# Side-chain swaps in a nanobody against a YHS domain protein

The target is a YHS domain protein from Alphaproteobacteria.

Target sequence: MTKKLLAAMAFAATTLALPASAADTLGIAFAGYDPVTYSQGAPAQGKAKHYHLWNGTLWYFSSEENRDTFVADPAAYAPQFDAYCAWAASQGYKRPGDPNVTQIVDGKLYTFVHEGARKKWQENIEKHITDGEANWELIEPF

Starting nanobody, numbered sequentially along the chain: DVQLVESGGGLVQPGGSLRLSCAASESIFGTNAMAWYRQGPGEQRELVAVIISGRPPKYADSVKGRFTISRDNAKNMVYLLMSNLRPEDTAVYYCNRGRKSPWGQGTQVTVSS

Predicted starting complex, target first:
Amino acid sequence: MTKKLLAAMAFAATTLALPASAADTLGIAFAGYDPVTYSQGAPAQGKAKHYHLWNGTLWYFSSEENRDTFVADPAAYAPQFDAYCAWAASQGYKRPGDPNVTQIVDGKLYTFVHEGARKKWQENIEKHITDGEANWELIEPF
Amino acid sequence: DVQLVESGGGLVQPGGSLRLSCAASESIFGTNAMAWYRQGPGEQRELVAVIISGRPPKYADSVKGRFTISRDNAKNMVYLLMSNLRPEDTAVYYCNRGRKSPWGQGTQVTVSS
């Protein structure tokens, strides 16, 4: 009786403490940056204790409020192109984006491998967004 | 929206060849990926071939070695050269740019003895 009750309480505490093992299995989106903070103008790392599983990966947030904001509308805050470089997408290939090299356009978050890629992209933003969206499904099609 | 018009389908015997054409209403083929899809009777539309500027074309395993995708940016055209056709290739063929444009009517390819 007492051993089972203690084990049950220990399992509950252990379950709350296991986001790290889930992170190893599912991965951490956007290098652990809180995507909501970008629309707030102060990009910041999230914390594992404020998390949400979405689109097959874990998302970390700097506060419970930001997590709840994301949960209400994840597509409004998640980086475009699964956080891959928007310039590379516009050119038909994939390169991981850097959370420190970003731009918001019409409320959508774009990221880039480096400053040079962002500068090339900025030369015709509307075209490069359109091209990236058209290319995205076809870069790794099979 | 860019409109895409498929043509060049028809009835052919097994082992025959056809060249499908895809015309765009404006010049958008530069850096865009272009693709051919097909939809057989009672099936979902499936990707057949992809061409991305500056990269080798890619093909579904079922058509590799028999089909060739190409583009002519000056004419705003994408082509699918199909050779050694089989009854299993019978479908309506469509082009698109990653499902970004509205689907056209497609062009029917029927491979039958």

All structures and outcomes here are computed predictions, untested by experiment.

## Trial 1

The predicted affinity of the p.Asn32Ser/p.Lys58Trp variant comes out far behind that of the parent, the best design so far. In the parent, binder Lys58 in CDR2 hydrogen-bonds to the backbone of target Ile139 and rests against target Pro141 and Phe142, while binder Asn32 in CDR1 grazes target Asp131 and Asn135.

The variant cannot be placed reliably on the target. A rigid indole may fit poorly where the flexible lysine lay, but either swap could be responsible. Neither is kept.

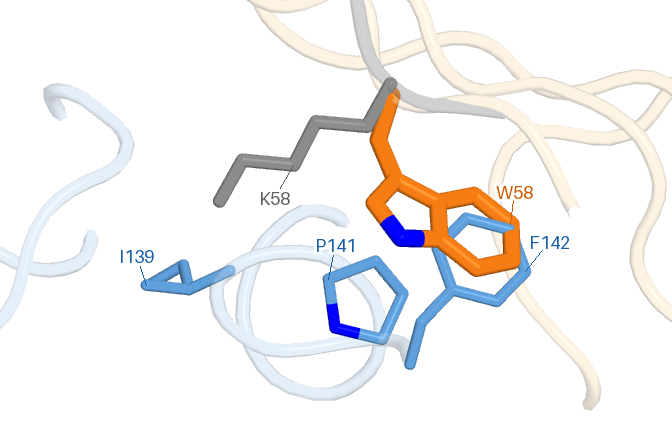
The p.Lys58Trp swap, overlaid on the parent's pose near target Ile139, Pro141 and Phe142, with the old side chain gray, the new one orange and target residues blue. Throughout, dashed lines are the polar contacts of just the one model drawn; the discussion ignores those that don't recur across predictions.

## Trial 2

The p.Asn32Pro/p.Gly98Tyr variant is predicted to bind far less strongly than the parent. Binder Gly98 in CDR3 lightly contacts target Ala134, Glu137 and Leu138, and the variant has no dependable binding geometry. Tyrosine may crowd this target helix, while proline may distort CDR1 by restricting its backbone. The parent stands.

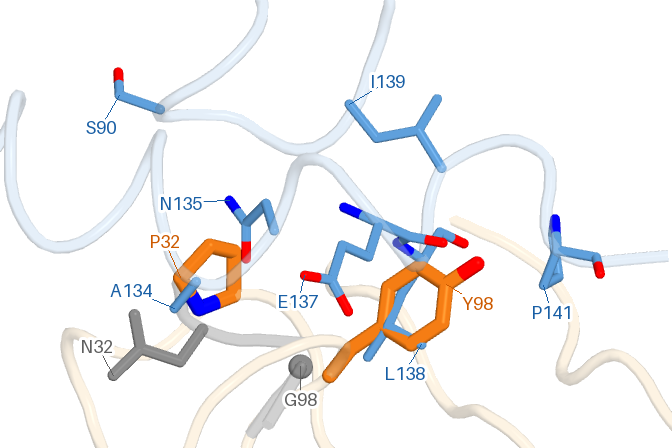
The p.Asn32Pro/p.Gly98Tyr swaps, overlaid on the parent's pose near target Ala134, Asn135, Glu137 and Leu138.

## Trial 3

The swap set p.Tyr59Leu/p.Arg97Tyr roughly matches the parent in predicted binding. Binder Leu59 brushes target Phe142, as the tyrosine did. Binder Arg97 has marginal contact with target Thr130, Ala134 and Leu138, whereas Tyr97 makes no lasting contact.

Elsewhere, binder Ala35 loses its packing against target Leu138, and binder Lys100 its salt bridge to target Glu133. The contacts do not explain why these losses carry no evident cost. The swaps are not carried forward.

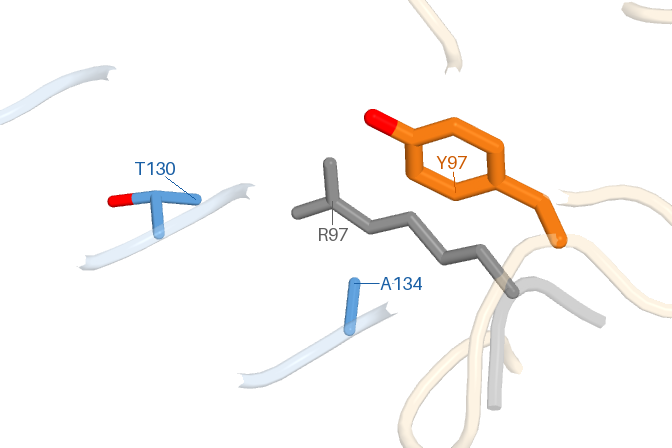
The p.Arg97Tyr swap, with target Thr130 and Ala134.

## Trial 4

After p.Thr31Val/p.Ile52Val, the binder is expected to show a large loss in affinity relative to the parent. Binder Thr31 hydrogen-bonds to target Asp131 and, through its backbone, to target Asn135. Binder Ile52 in CDR2 skims target Gln91, Gly92, Leu138 and Ile139.

No convincing complex emerges for the variant. Valine resembles threonine in shape but lacks the hydroxyl, so it may suit this polar spot poorly, although the shorter side chain at binder position 52 could also matter. Both swaps are dropped.

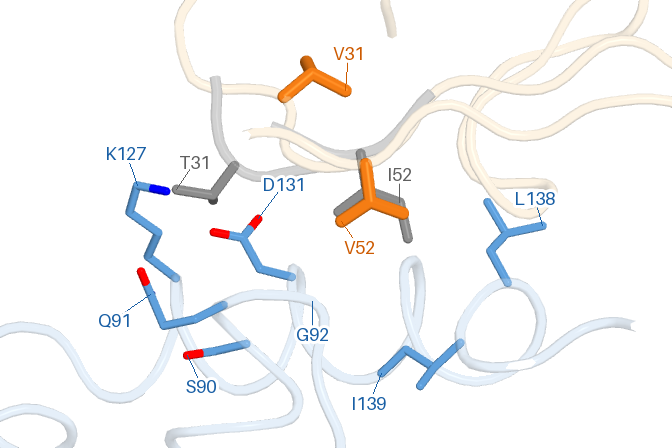
The p.Thr31Val/p.Ile52Val swaps, with target Gln91, Gly92, Asp131, Leu138 and Ile139.

## Trial 5

The p.Phe29Ser/p.Thr31Ser form is modelled as gripping the target about as tightly as the parent. Binder position 29 in CDR1 has no persistent target contact with either side chain. Binder Ser31 keeps the backbone hydrogen bond to target Asn135 but loses the bond to target Asp131. That aspartate gains a salt bridge with binder Arg97, which may compensate. The starting design remains the parent.

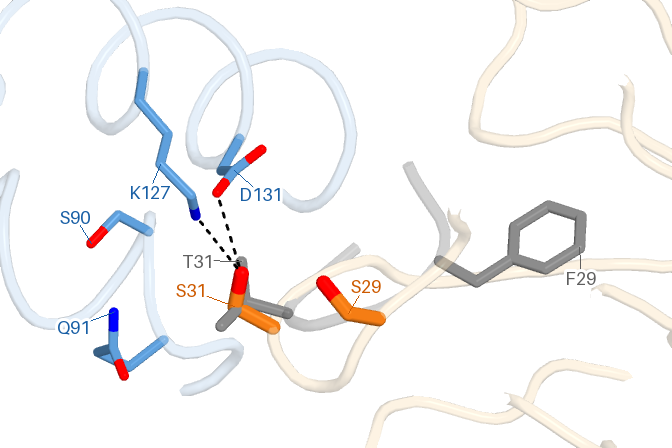
The p.Phe29Ser/p.Thr31Ser swaps, with target Ser90, Gln91, Lys127 and Asp131.

## Trial 6

Set against the parent, the computed affinity of p.Ala33Trp/p.Ala35Trp/p.Lys58Leu/p.Tyr59Ile falls far behind. In the parent, CDR1 residues Ala33 and Ala35 both sit against target Leu138, and the Ala33 backbone hydrogen-bonds to target Asn135.

The variant's placement is uncertain. Where alanine already reaches the target, tryptophan probably has too little room, and leucine at binder position 58 cannot reproduce the lysine's hydrogen bond. These effects cannot be separated, and the set is discarded.

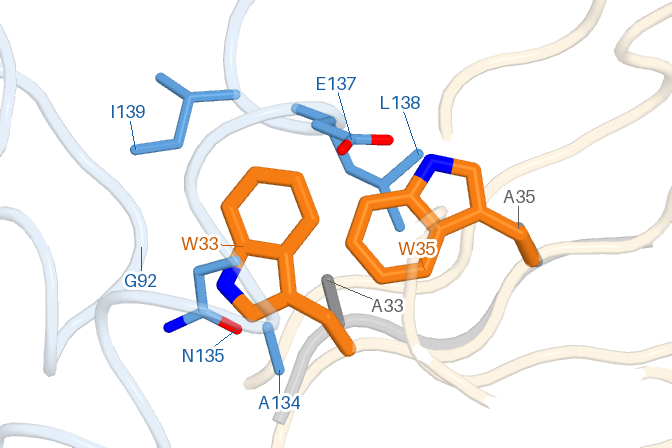
The p.Ala33Trp/p.Ala35Trp swaps, overlaid on the parent's pose near target Ala134, Asn135 and Leu138.

## Trial 7

The p.Thr31Asn/p.Ile52Lys/p.Arg55Asn/p.Gly98Tyr variant is expected to bind much less strongly than the parent, and it yields no trustworthy interface. The swaps remove the binder's Thr31 hydroxyl, put a charge near target Leu138 and Ile139, and shorten binder Arg55, which lies against target Tyr93. Tyrosine at binder position 98 recurs from trial 2, which suggests crowding without proving it. The parent is unchanged.

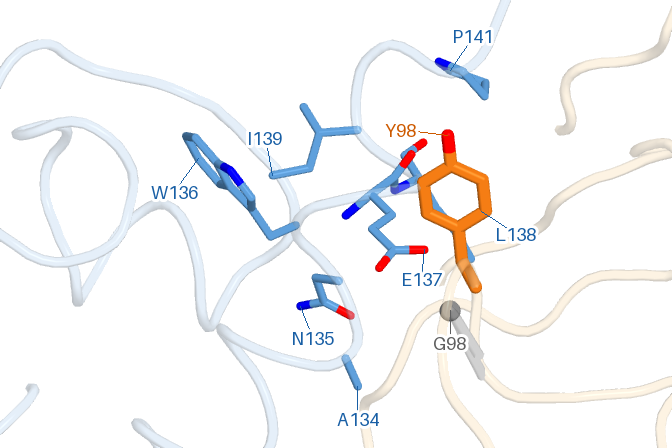
The p.Gly98Tyr swap, overlaid on the parent's pose near target Ala134, Glu137 and Leu138.

## Trial 8

The set p.Ser53Asp/p.Pro57Thr/p.Lys58Ser/p.Gly98Ser outperforms the parent in predicted binding. Binder positions 53 and 57 in CDR2 make no stable target contact before or after. Binder Ser58 still meets target Phe142 but gives up the lysine's contacts with target Ile139 and Pro141. Binder Ser98 only grazes target Ala134 and Glu137, while its neighbor Arg99 now packs against that glutamate.

Binder Val50 also loses contact with target Pro141, and binder Lys100 loses its salt bridge to target Glu133 and its packing against target Ala134. With these losses, contacts alone do not explain the gain; altered loop conformations may contribute. All four swaps enter the new parent, with none singled out as the cause.

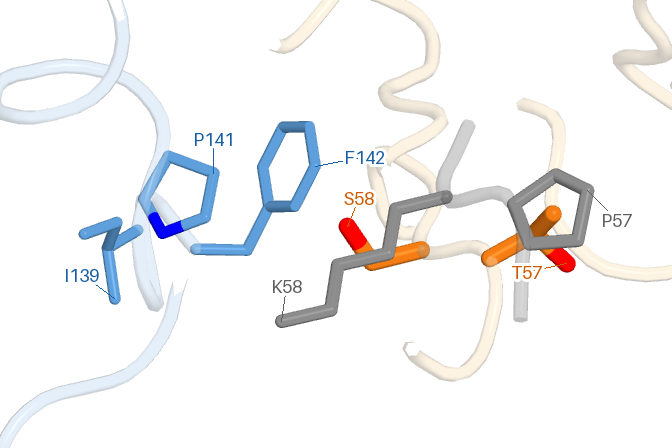
The p.Pro57Thr/p.Lys58Ser swaps, with target Ile139, Pro141 and Phe142.

## Trial 9

After p.Thr31Asn/p.Asn32Tyr/p.Val50Leu/p.Ser58Thr, the binder shows a steep loss in predicted affinity relative to the new parent. In that parent, Thr31 and Asn32 lie by target Asn135, Val50 in CDR2 presses against target Leu138 and Phe142, and Ser58 meets the same phenylalanine. The variant finds no well-defined binding mode. Added bulk at these close contacts is a plausible cause, and none of the swaps is retained.

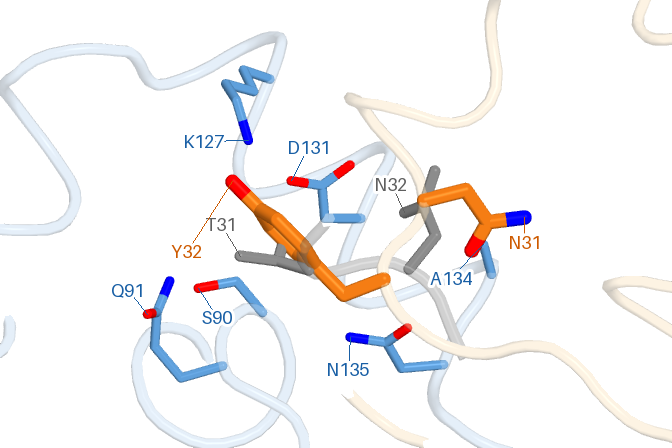
The p.Thr31Asn/p.Asn32Tyr swaps, overlaid on the parent's pose near target Gln91, Asp131 and Asn135.

## Trial 10

The p.Asn32Ser/p.Val50Ile form is predicted to hold the target far less tightly than the parent, and its contacts cannot be assigned reliably. Isoleucine adds just one carbon to binder Val50, but that may be too much against target Leu138 and Phe142. Alternatively, serine at binder position 32, also present in trial 1, may be too short to engage target Asp131 and Asn135. The parent stays.

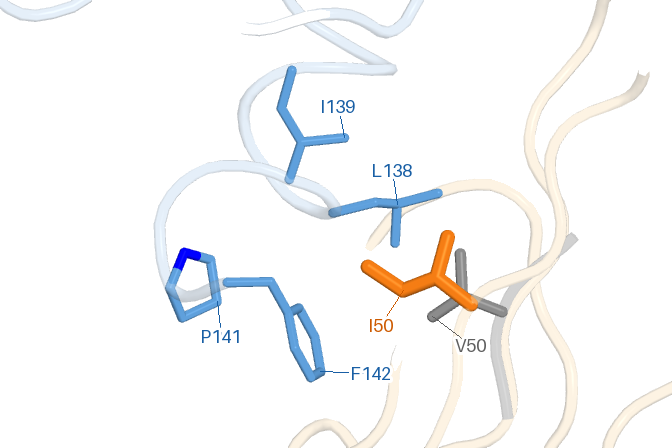
The p.Val50Ile swap, with target Leu138, Ile139, Pro141 and Phe142.

## Trial 11

The modelled affinity of p.Ala33Asp/p.Lys100Phe comes out far below the parent's. Binder Lys100 in CDR3 has no sustained target contact in this parent, whereas binder Ala33 nestles against target Asn135 and Leu138. The variant gives no credible docked arrangement. Burying a carboxylate beside leucine is the likelier problem, though the pair does not isolate it. Neither swap is kept.

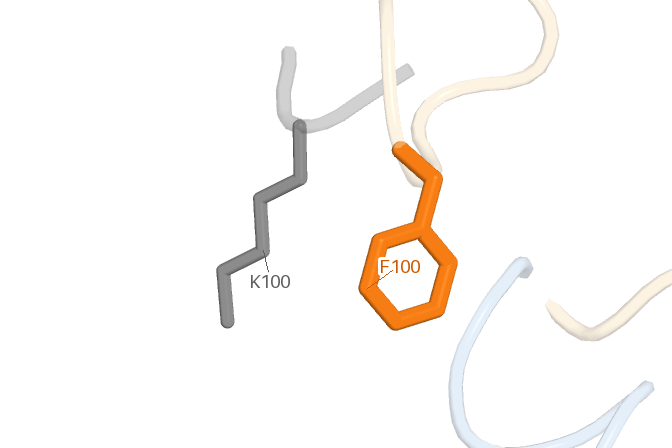
The p.Lys100Phe swap, overlaid on the parent's pose, with no target residue close enough to be drawn.

## Trial 12

The p.Thr31Ser/p.Arg55Lys/p.Arg97Glu/p.Ser98Arg variant is computed to bind much more weakly than the parent. Binder Arg97 and Ser98 both skirt target Ala134 in the parent; the variant has no clear position on the target.

Glutamate at binder position 97 may be repelled by this acidic helix, and arginine at 98 may be too large. Binder Ser31 appears tolerated in trial 5, making it a weaker suspect, while the effect of Lys55 is unknown. The set is dropped.

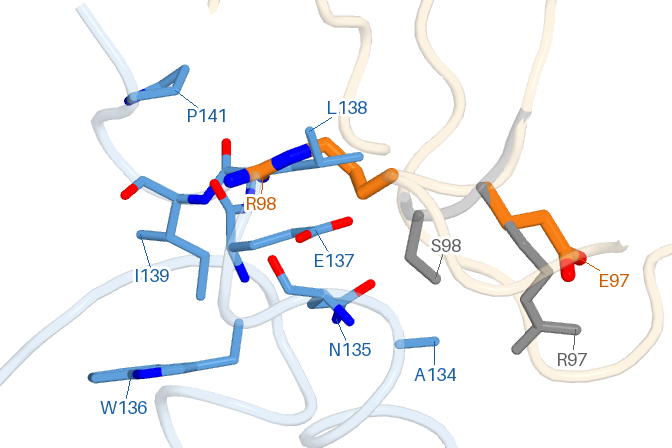
The p.Arg97Glu/p.Ser98Arg swaps, overlaid on the parent's pose near target Ala134, Asn135, Glu137 and Leu138.

## Trial 13

The set p.Ala33Val/p.Tyr59Trp/p.Ser98Arg/p.Arg99Asp is predicted to underperform the parent by a wide margin. In the parent, Arg99 lies against target Glu137 and hydrogen-bonds to it through the binder backbone. No reliable complex is found for the variant. Aspartate could repel that glutamate, and larger residues at binder positions 33 and 98 could crowd the helix. The parent is retained.

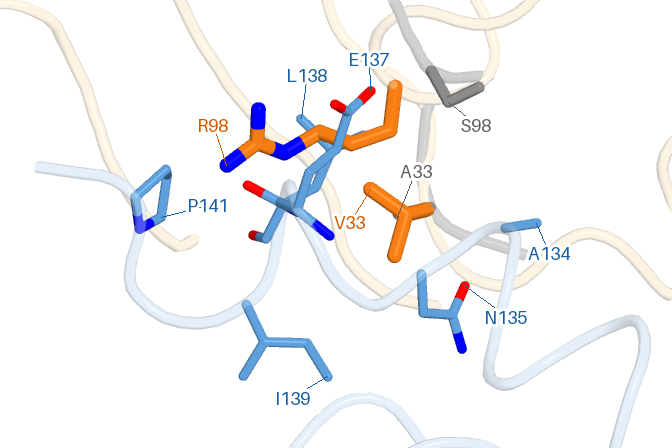
The p.Ala33Val/p.Ser98Arg swaps, overlaid on the parent's pose near target Ala134, Asn135, Glu137 and Leu138.

## Trial 14

After p.Phe29Ser/p.Asn32Gln, the binder is expected to show a large gain in affinity over the parent. Where binder Asn32 only brushes target Asp131 and Asn135, Gln32 packs against the aspartate and hydrogen-bonds to it. Glutamine's extra methylene plausibly brings the same amide group within reach.

Binder position 29 again has no steady contact, so glutamine is the likelier contributor, although it is not tested alone. The gain comes despite binder Arg55 now lying near the like charge of target Arg95. Both swaps pass into the new parent.

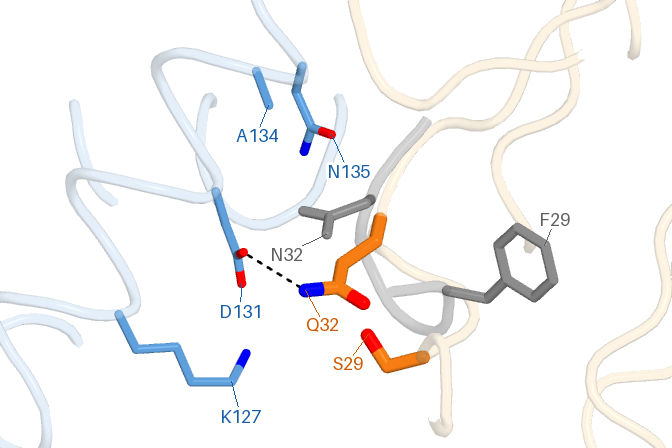
The p.Phe29Ser/p.Asn32Gln swaps, with target Lys127, Asp131, Ala134 and Asn135.

## Trial 15

The p.Ala33Ile/p.Val50Met/p.Arg55Met/p.Arg97Val form is modelled as gripping the target far less tightly than the parent. In this parent, Arg97 forms a salt bridge with target Asp131, contacts target Ala134 and hydrogen-bonds to target Asn135. A valine side chain can supply neither polar interaction, and larger residues at binder positions 33 and 50 may crowd target Leu138.

Methionine at binder position 55 removes the charge near target Arg95, but any benefit is hidden in a variant with no settled binding mode. The swaps are discarded.

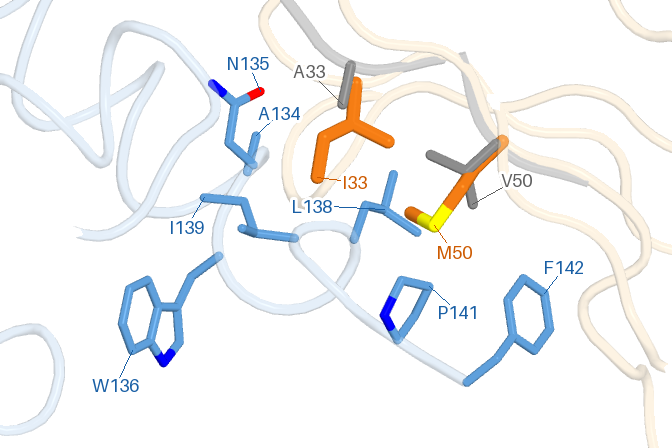
The p.Ala33Ile/p.Val50Met swaps, overlaid on the parent's pose near target Asn135, Leu138, Pro141 and Phe142.

## What the target wants from a binder

The best design comes from trial 14. It carries p.Phe29Ser/p.Asn32Gln/p.Ser53Asp/p.Pro57Thr/p.Lys58Ser/p.Gly98Ser, has a confidently modelled interface and is predicted to bind far better than the start.

Final sequence: DVQLVESGGGLVQPGGSLRLSCAASESISGTQAMAWYRQGPGEQRELVAVIIDGRPTSYADSVKGRFTISRDNAKNMVYLLMSNLRPEDTAVYYCNRSRKSPWGQGTQVTVSS

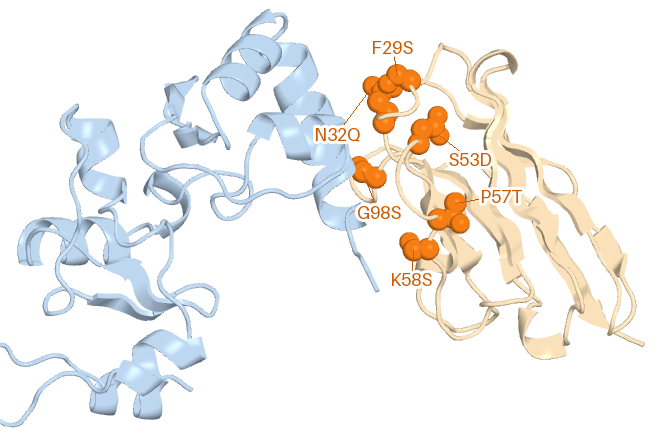
The final complex, with the target pale blue, the binder pale orange and side chains that differ from the start as orange spheres.

The predictions favor a close nonpolar fit around target Leu138, supplied by binder Ala33, Ala35, Val50 and framework Leu47. Binder Leu47 also covers target Pro141 and joins binder Ser58 and Ala60 against target Phe142. Binder Thr31, Ile52 and Arg55 meet target Gln91, Gly92 and Tyr93, respectively.

Along the target helix, they favor polar partners with enough reach: binder Gln32 and Arg97 for target Asp131, and binder Arg99 for target Glu137. The backbones of binder Thr31 and Ala33 hold target Asn135, and the small binder Ser98 fits against target Ala134.

They disfavor variants that enlarge binder positions 33, 35 or 50, put a bulky residue at 98, remove the hydroxyl at 31, place serine, proline or tyrosine at 32, or introduce an acid at 33, 97 or 99. Because every trial combines swaps, each of these single-position preferences remains an inference.